Substitutions in a minibinder against an FMN dependent NADH:quinone oxidoreductase

The target is an FMN dependent NADH:quinone oxidoreductase from Hyphomicrobiales.

Target sequence: MPLSNSGVLRVLHMDSSARSGISGRDRHGSHTRRLSSRFIDRWSAARPHDAITYRDVGTAPPTPVSEAWIAAAFCPPGRRTDAQKGLLAESDRLAAELVAADLIVVGAPMYNFGLPAQLKAWIDNVVRVGVTFGFDRARPGEPYWPMLASGKRLVILTARGDYGYDAGGRLAAMNLVEQGLKVPLAYLGIK

Starting binder: MDLDADARLLLDIALELWRDADDWDDDYPKFSVKIEFIDGGNVYTFYFDYDNLLSIEFDFDEDE

Backbone model:
Amino acid sequence: MPLSNSGVLRVLHMDSSARSGISGRDRHGSHTRRLSSRFIDRWSAARPHDAITYRDVGTAPPTPVSEAWIAAAFCPPGRRTDAQKGLLAESDRLAAELVAADLIVVGAPMYNFGLPAQLKAWIDNVVRVGVTFGFDRARPGEPYWPMLASGKRLVILTARGDYGYDAGGRLAAMNLVEQGLKVPLAYLGIK
Amino acid sequence: MDLDADARLLLDIALELWRDADDWDDDYPKFSVKIEFIDGGNVYTFYFDYDNLLSIEFDFDEDE
């Protein structure tokens, strides 16, 4: 059935492997880079007009958040100093990519049972009060609300050096990868 | 069960990646691959345990 050309989707393609190569092509290459590049190639072949934004947090890791960054992020925007705006500039760009995306495709290898540190740093940079979630202490009941638009889709592409990490498997209790992405992104509105 | 065209494309791509997994160059098939697709309360999971059981799972939307 031919697809209706009802709109251009914006795709955020993110890799997080510390290995820069692609398995099957490069010596000691990344399995998740192989998965994500093939995913995006096939998606683009079927939907050639979609806009792909590429973000490689594996080789260009986001800055881990700091005390000064936290102070800037919770400062009301109209009261931020130029230094505070500078501290937030990277986070602003990363959050804007997430806010704009209709489809997020994430390569997430398992490092020590969880997310690569670089991908966790991306999460910390995009969880932003007043941008991706709202907070009002005076709000009765639920003081926070997600701010990402409804209808976003998430694809998690993961590979592990062993098996049995999924539900019912012998190592399932040790797998912290998918939940490390799904929980914070659900907090922002991708559920 | 009707999927929209974009969800069908996601599923088709996941199946292609699954078929390609058996030619990977690891010393032995001691790895697994998971594609997890989340769409508005629906979760679609493609699990590729290369040594053992292969499965595709669907969870329906739980408007609760």
């Amino acid at each position: 059935m031919p697809l209706s050309n009802s709109g251009v989707l914006r795709v955020l393609h993110m890799d997080s492997s510390a290995r820069s190569g692609i398995s099957g092509r490069d010596r000691h290459g990344s399995h998740t880079r192989r998965l994500s590049s093939r995913f995006i190639d096939r998606w683009s072949a079927a939907r050639p007009h979609d806009a792909i934004t590429y973000r490689d947090v594996g080789t260009a890791p986001p800055t881990p958040v700091s005390e000064a960054w936290i102070a800037a992020a919770f400062c009301p925007p109209g009261r931020r100093t130029d230094a505070q705006k500078g501290l937030l500039a990277e986070s602003d760009r990363l959050a804007a990519e997430l806010v704009a995306a209709d489809l997020i495709v994430v390569g997430a290898p398992m490092y020590n049972f969880g997310l690569p540190a670089q991908l966790k740093a991306w999460i910390d940079n995009v969880v932003r009060v007043g941008v991706t979630f709202g907070f009002d202490r005076a709000r009765p009941g639920e003081p926070y609300w997600p701010m990402l638009a409804s209808g976003k889709r998430l694809v998690i592409l993961t590979a592990r050096g062993d098996y049995g990490y999924d539900a019912g498997g012998r190592l399932a209790a040790m797998n912290l990868v998918e939940q490390g992405l799904k929980v914070p992104l659900a907090y922002l509105g991708i559920k | 069960m009707d999927l929209d065209a974009d969800a069908r494309l996601l599923l088709d791509i996941a199946l292609e990646l699954w078929r390609d997994a058996d030619d990977w160059d690891d010393d032995y098939p001691k790895f697994s691959v998971k594609i997890e697709f989340i769409d508005g309360g629906n979760v679609y999971t493609f699990y590729f345990d290369y040594d053992n059981l292969l499965s595709i799972e669907f969870d329906f939307d739980e408007d609760e």

All structures and outcomes here are computed predictions of the binding interface, not measurements.

1. What does D20S/D26E/G41N do to the starting binder? Its helix residue Asp20 forms a salt bridge with target Arg38, loop residue Gly41 makes a backbone hydrogen bond with target Lys191, and Asp26 has no lasting contact. Prediction: The variant is tolerated without gain, so the starting binder remains the current lead. Ser20 hydrogen bonds to target Arg38, perhaps standing in for the salt bridge. Asn41 only grazes target Lys191, and Glu26 stays unengaged.

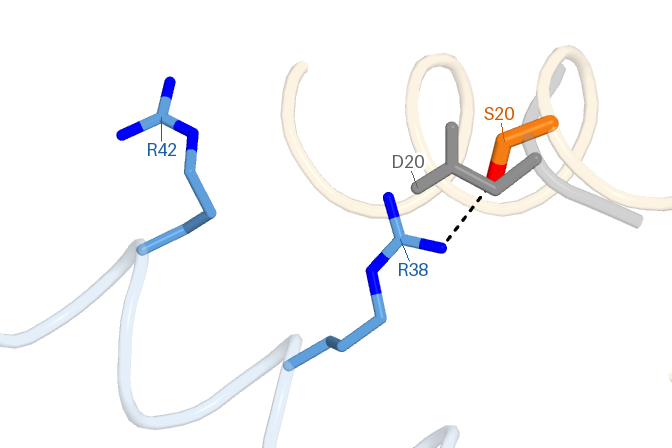
D20S, with the old side chain in gray, the new one in orange, and target Arg38 and Arg42 in blue. These views use one predicted model apiece and draw its polar contacts as dashes; the discussion ignores those that don't recur across predictions.

2. How does K30S/I35L/D49M fare? The binder's loop residue Lys30 brushes target Arg160 through Tyr163, Ile35 in its first strand rests on target Leu157, and Asp49 in its second strand meets target Tyr163. Prediction: Computed affinity is about level, and nothing is kept. Leu35 additionally reaches target Phe39 and Val155, suggesting that this hydrophobic patch accepts either isomer. Met49 still meets target Tyr163, and Ser30 remains peripheral.

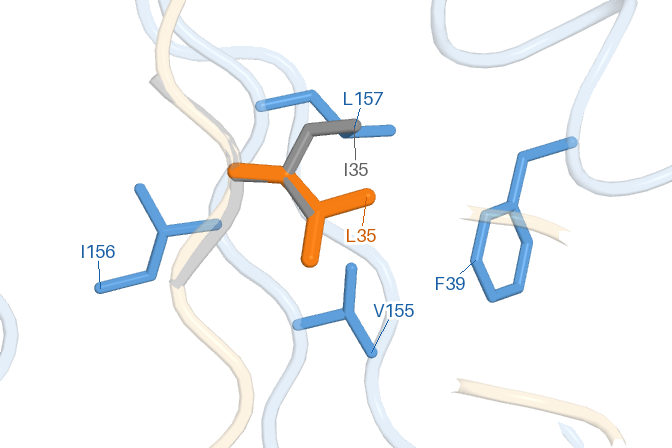
I35L beside target Phe39, Val155, Ile156 and Leu157.

3. What follows from F31W/E36Y? Binder Phe31 skims the target loop around Gly161, while Glu36 pairs with the backbone of target Ile156 and forms a salt bridge with target Lys182. Prediction: The calculation finds little difference, and the current lead stands. Tyr36 keeps the backbone bond, lies against target Ile156 and hydrogen bonds to Lys182, which may offset the lost charge pair. Trp31 makes only glancing contact.

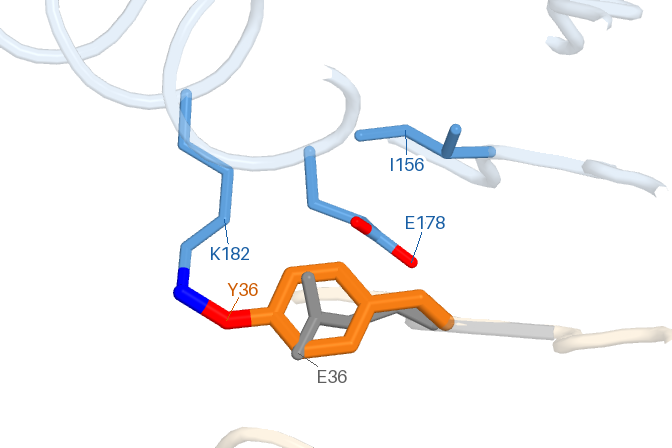
E36Y with target Ile156, Glu178 and Lys182.

4. What is the effect of D4N/D20N/V33K? Binder Asp4 and Asp20 form salt bridges with target Arg153 and Arg38, respectively, and strand residue Val33 sits against target Leu35. Prediction: The variant underperforms in silico and is dropped. It cannot be placed reliably on the target, so its contacts are unknown. A charge beside a leucine and the removal of two acids are both plausible costs.

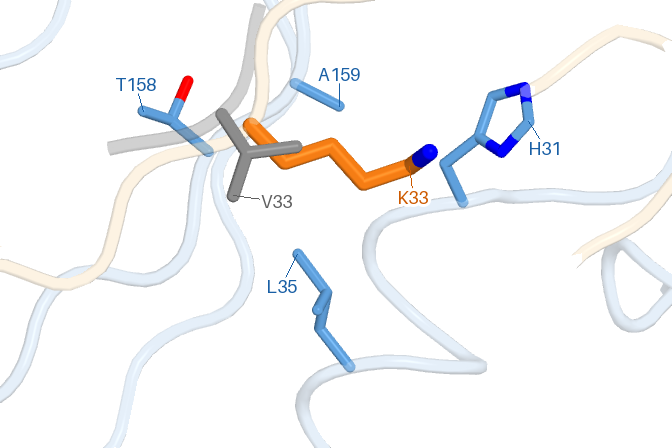
V33K near target His31, Leu35, Thr158 and Ala159.

5. How does D6N/V43S/Y50E compare? Asp6 in the binder's helix pairs with the charges of target Arg47 and Arg153, while Val43 and Tyr50 in the second strand have no regular target partner. Prediction: Modelled affinity rises, and this variant becomes the current lead. Asn6 hydrogen bonds to target Arg47, Glu50 leans on target Tyr163, and binder Ser32 gains a hydrogen bond to target Arg160. These additions may outweigh the lost salt bridges, though no substitution is tested alone.

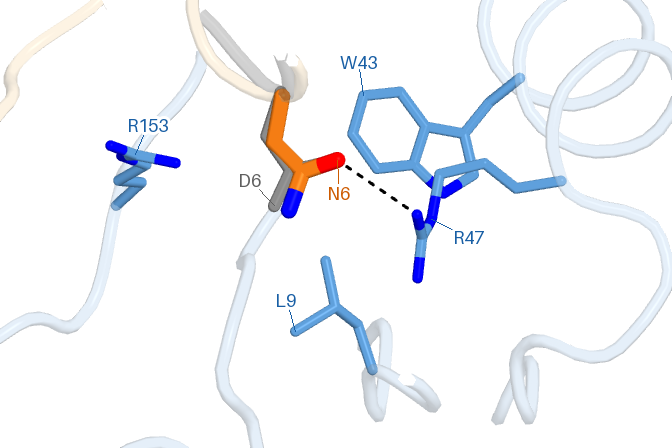
D6N among target Leu9, Trp43, Arg47 and Arg153.

6. What happens with D22R/K34M/Y47S? Binder Lys34 bonds to the backbone of target Thr158 and forms salt bridges with target Asp166 and Glu178. Binder Tyr47 also touches Asp166, while helix residue Asp22 is unengaged. Prediction: The combination is computed to be favorable and is carried forward. Met34 retains the backbone bond and lies across target Thr158, Arg160, Asp166 and Glu178, a surface of mixed charge that may suit a flexible, neutral side chain. Ser47 hydrogen bonds to target Asp166, binder Leu10 reaches target Arg153, and Arg22 stays free. The individual contributions cannot be separated.

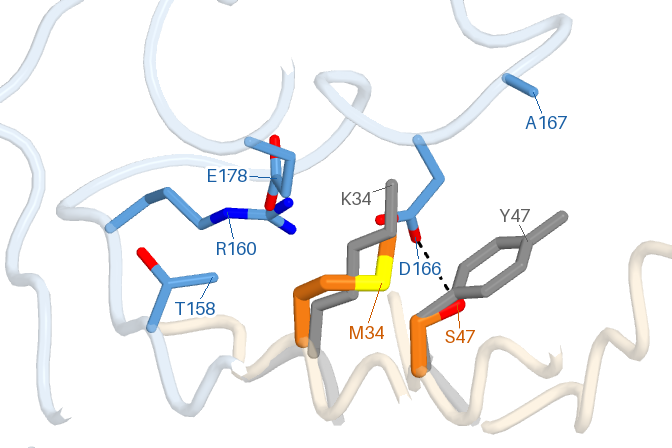
K34M/Y47S with target Thr158, Arg160, Asp166, Ala167 and Glu178.

7. What does D20P/E50M do? Binder Asp20 holds its salt bridge to target Arg38, and Glu50 rests against target Tyr163. Prediction: The pair is disfavored by the calculation and is not kept. Neither new residue maintains contact, and binder Asp26 loses a hydrogen bond to target His31. Proline, which lacks a backbone amide hydrogen, may also disturb the helix.

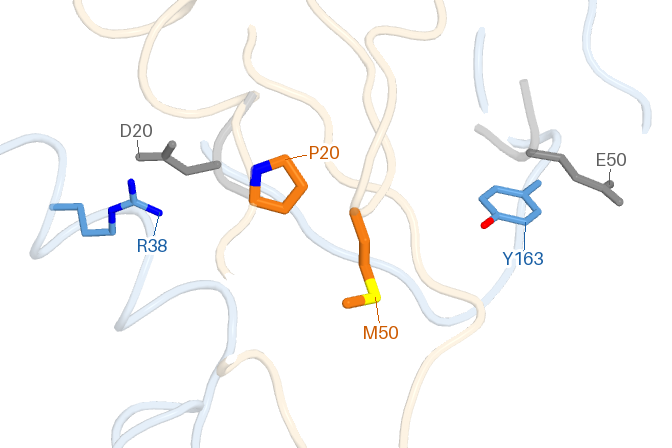
D20P/E50M with target Arg38 and Tyr163.

8. How does D39P/G40Q fare? Asp39, ending the binder's first strand, forms a salt bridge with target Arg153, and Gly40 brushes target Lys191. Prediction: Computed affinity falls, so the current lead is retained. Both positions disengage, binder Leu10 leaves target Arg153, and binder Ser32 loses its bonds to the backbone of target Arg160 and Asp162. These distant losses suggest that a less flexible turn unsettles the whole strand.

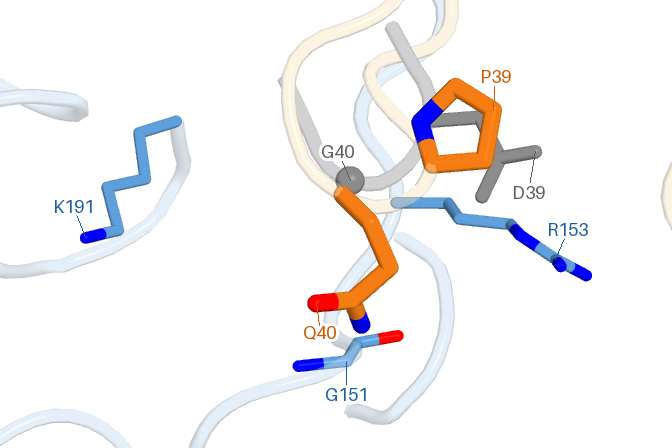
D39P/G40Q near target Gly151, Arg153 and Lys191.

9. What comes of A5K/L10A? In the binder's helix, Ala5 has no lasting contact, whereas Leu10 nestles against target Phe39, Trp43, Leu103 and Arg153. Prediction: This variant outperforms the current lead in silico and replaces it. Lys5 is unengaged and Ala10 only skims target Phe39 and Trp43, but binder Asn6 and Phe37 now press against target Arg47 and Val155, respectively. A smaller side chain might let its neighbors settle closer, although the contacts do not fully explain the gain, and Lys5 could contribute.

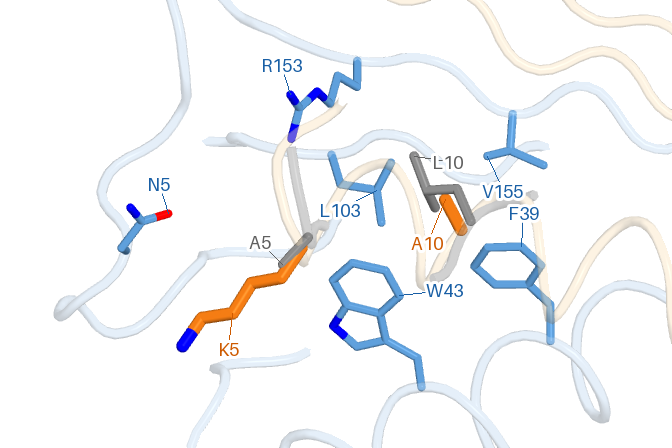
A5K/L10A with target Asn5, Phe39, Trp43, Leu103, Arg153 and Val155.

10. What is the effect of K30S/F31V/V33A? Binder Lys30 now forms a salt bridge with target Asp162 and touches Tyr163, while binder Phe31 and Val33 rest on target His31 and Leu35, respectively. Prediction: The set is predicted to be severely damaging and is discarded. Val31 still meets target His31, but Ser30 and Ala33 make only faint contact, and binder Tyr28 loses hydrogen bonds to target Arg19 and His28. Shrinking three nearby side chains probably leaves the loop poorly supported.

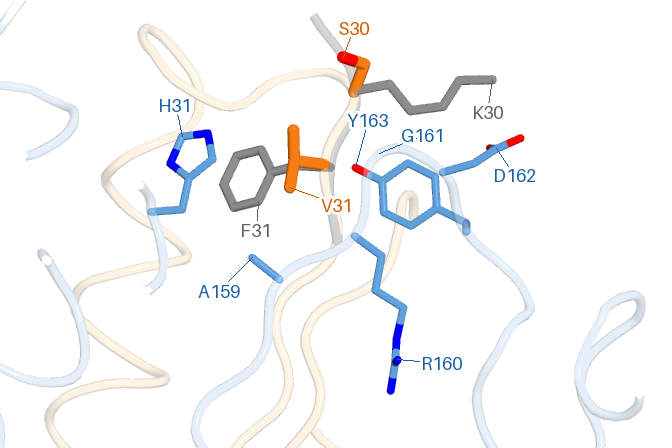
K30S/F31V with target His31 and Ala159 through Tyr163.

11. How does K30S/F37D compare? Binder Lys30 engages target Asp162 and Tyr163, and strand residue Phe37 covers target Arg153 and Val155. Prediction: Modelled affinity falls steeply, and neither substitution is kept. The binder shifts, with Ser30 bonding to the backbone of target Arg160 and Asp162, and Asp37 scarcely reaching target Arg153. Swapping a ring for a charge beside a valine is a likely cost, though K30S, tolerated in an earlier background, may share responsibility.

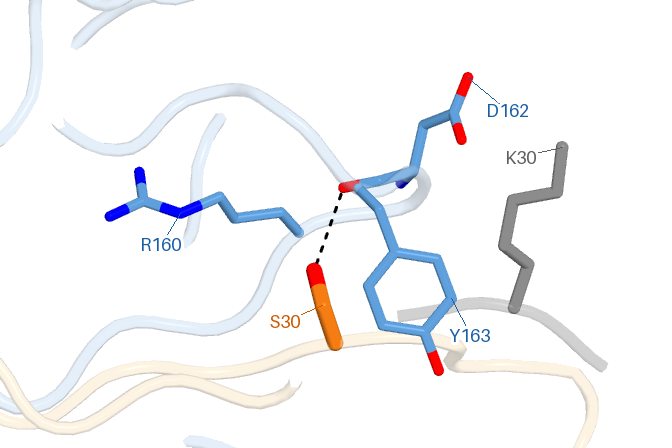
K30S with target Arg160, Asp162 and Tyr163, the old binder laid onto the new pose.

12. What follows from A7D/K30S/E36V? Binder Ala7 grazes target Arg153, Lys30 pairs with target Asp162, and Glu36 holds target Ile156 and Lys182. Prediction: The variant is computed to be unfavorable and is set aside. Asp7 gains a salt bridge to target Arg153, but Val36 loses both partners. Binder Ser30, Ser32 and Met34 now bond to the backbones of target Arg160, Thr158 and Ile156, respectively. The strand has slipped by two residues, apparently into a poorer alignment.

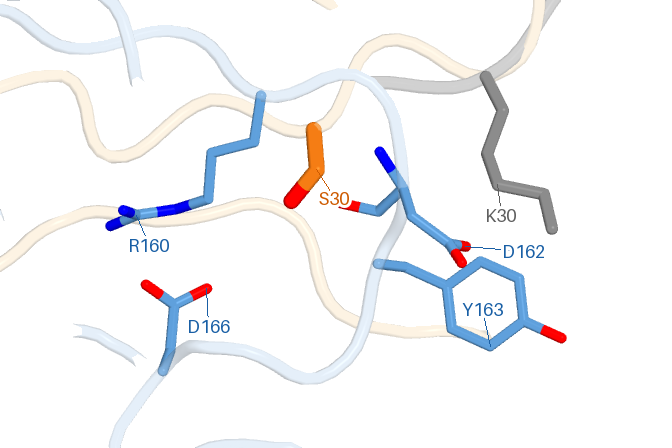
K30S with target Arg160, Asp162, Tyr163 and Asp166, the old binder superimposed on the new pose.

13. What does D4K/I13F/F37I do? Binder Asp4 forms a salt bridge with target Arg153, helix residue Ile13 fits against target Phe39, Arg42 and Trp43, and Phe37 covers target Arg153 and Val155. Prediction: The calculation strongly disfavors this variant, leaving the current lead in place. Lys4 disengages, Phe13 misses target Trp43, Ile37 keeps only target Val155, and binder Asn6 releases target Leu9 and Arg47. Charge repulsion and altered hydrophobic shapes may together loosen the start of the helix.

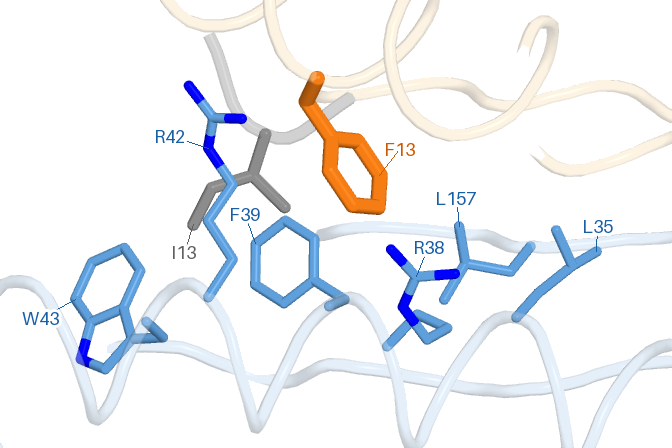
I13F among target Leu35, Arg38, Phe39, Arg42, Trp43 and Leu157.

14. How does D25L/Y28H/I38L fare? In the binder's loop, Asp25 is unengaged, while Tyr28 hydrogen bonds to target Arg19, His28 and Gly29 and touches His31. Binder Ile38 pairs with the backbone of target Leu154 and contacts Lys182 and Lys191. Prediction: The substitutions are predicted to be tolerated, but none is adopted. Leu38 preserves the strand contacts, binder His28 keeps only target His31, and Leu25 brushes that same residue. Binder Lys30 trades its salt bridge with target Asp162 for a backbone bond, and added contacts from binder Phe31 and Val33 may balance the losses.

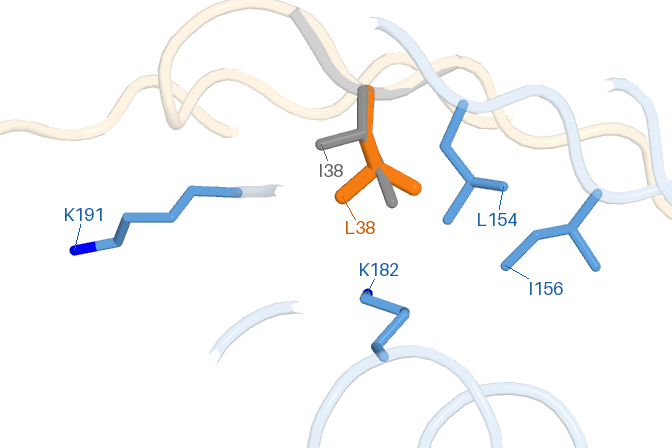
I38L with target Leu154, Ile156, Lys182 and Lys191.

15. What happens with A7V/I13R/I38V? Binder Ala7 skims target Arg153, Ile13 sits against target Phe39, Arg42 and Trp43, and Ile38 meets target Leu154, Lys182 and Lys191. Prediction: The variant underperforms by a wide margin in silico and is dropped. No dependable binding arrangement emerges, so contacts cannot explain the result. Arg13 would plausibly be ill suited to a largely hydrophobic site bordered by another arginine.

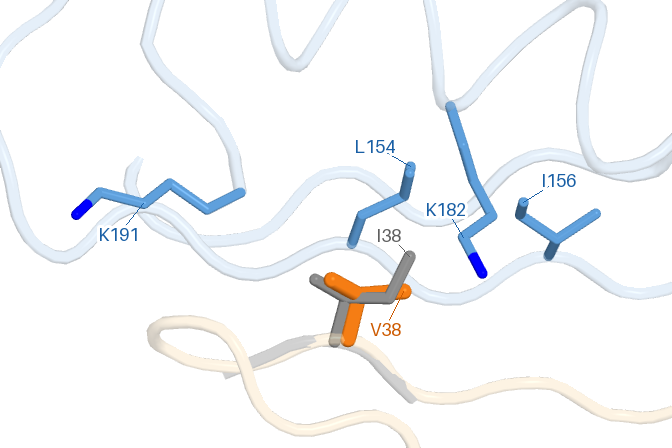
I38V with target Leu154, Ile156, Lys182 and Lys191.

The best design overall is variant 9, carrying A5K/D6N/L10A/D22R/K34M/V43S/Y47S/Y50E. It far outperforms the starting binder in silico, and its interface is predicted with confidence.

Final binder: MDLDKNARLALDIALELWRDARDWDDDYPKFSVMIEFIDGGNSYTFSFDEDNLLSIEFDFDEDE

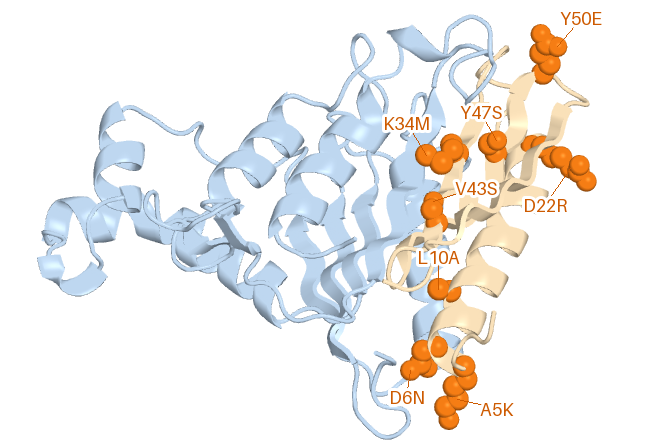
The final complex, with the target in pale blue, the binder in pale orange, and side chains that differ from the start as orange spheres.

The predictions favor a binder that pairs a strand with the target's strand and lays a helix against the target's helix. Binder Ser32, Met34, Glu36 and Ile38 supply backbone bonds to target Arg160, Thr158, Ile156 and Leu154. Between them, hydrophobic Val33, Ile35 and Phe37 cover target Leu35, Leu157 and Val155. Leucine is tolerated at binder positions 35 and 38, and tyrosine at 36, where it still bonds to target Lys182.

On the binder's helix, aliphatic Leu9, Ile13 and Leu17 cover the patch around target Phe39 and Trp43. Acidic Asp4, Glu16 and Asp39 flank it, meeting target Arg153 and Arg42. The favored combinations also include a neutral amide at binder position 6, a small residue at 10, methionine at 34, serine at 47 and glutamate at 50.

The calculations disfavor variants with charges at binder positions 13, 33 or 37, prolines at 20 or 39, valine at 36, or simultaneous trimming of 30, 31 and 33, as well as D4K/I13F/F37I. Because every variant combines substitutions, each single-position preference remains an inference.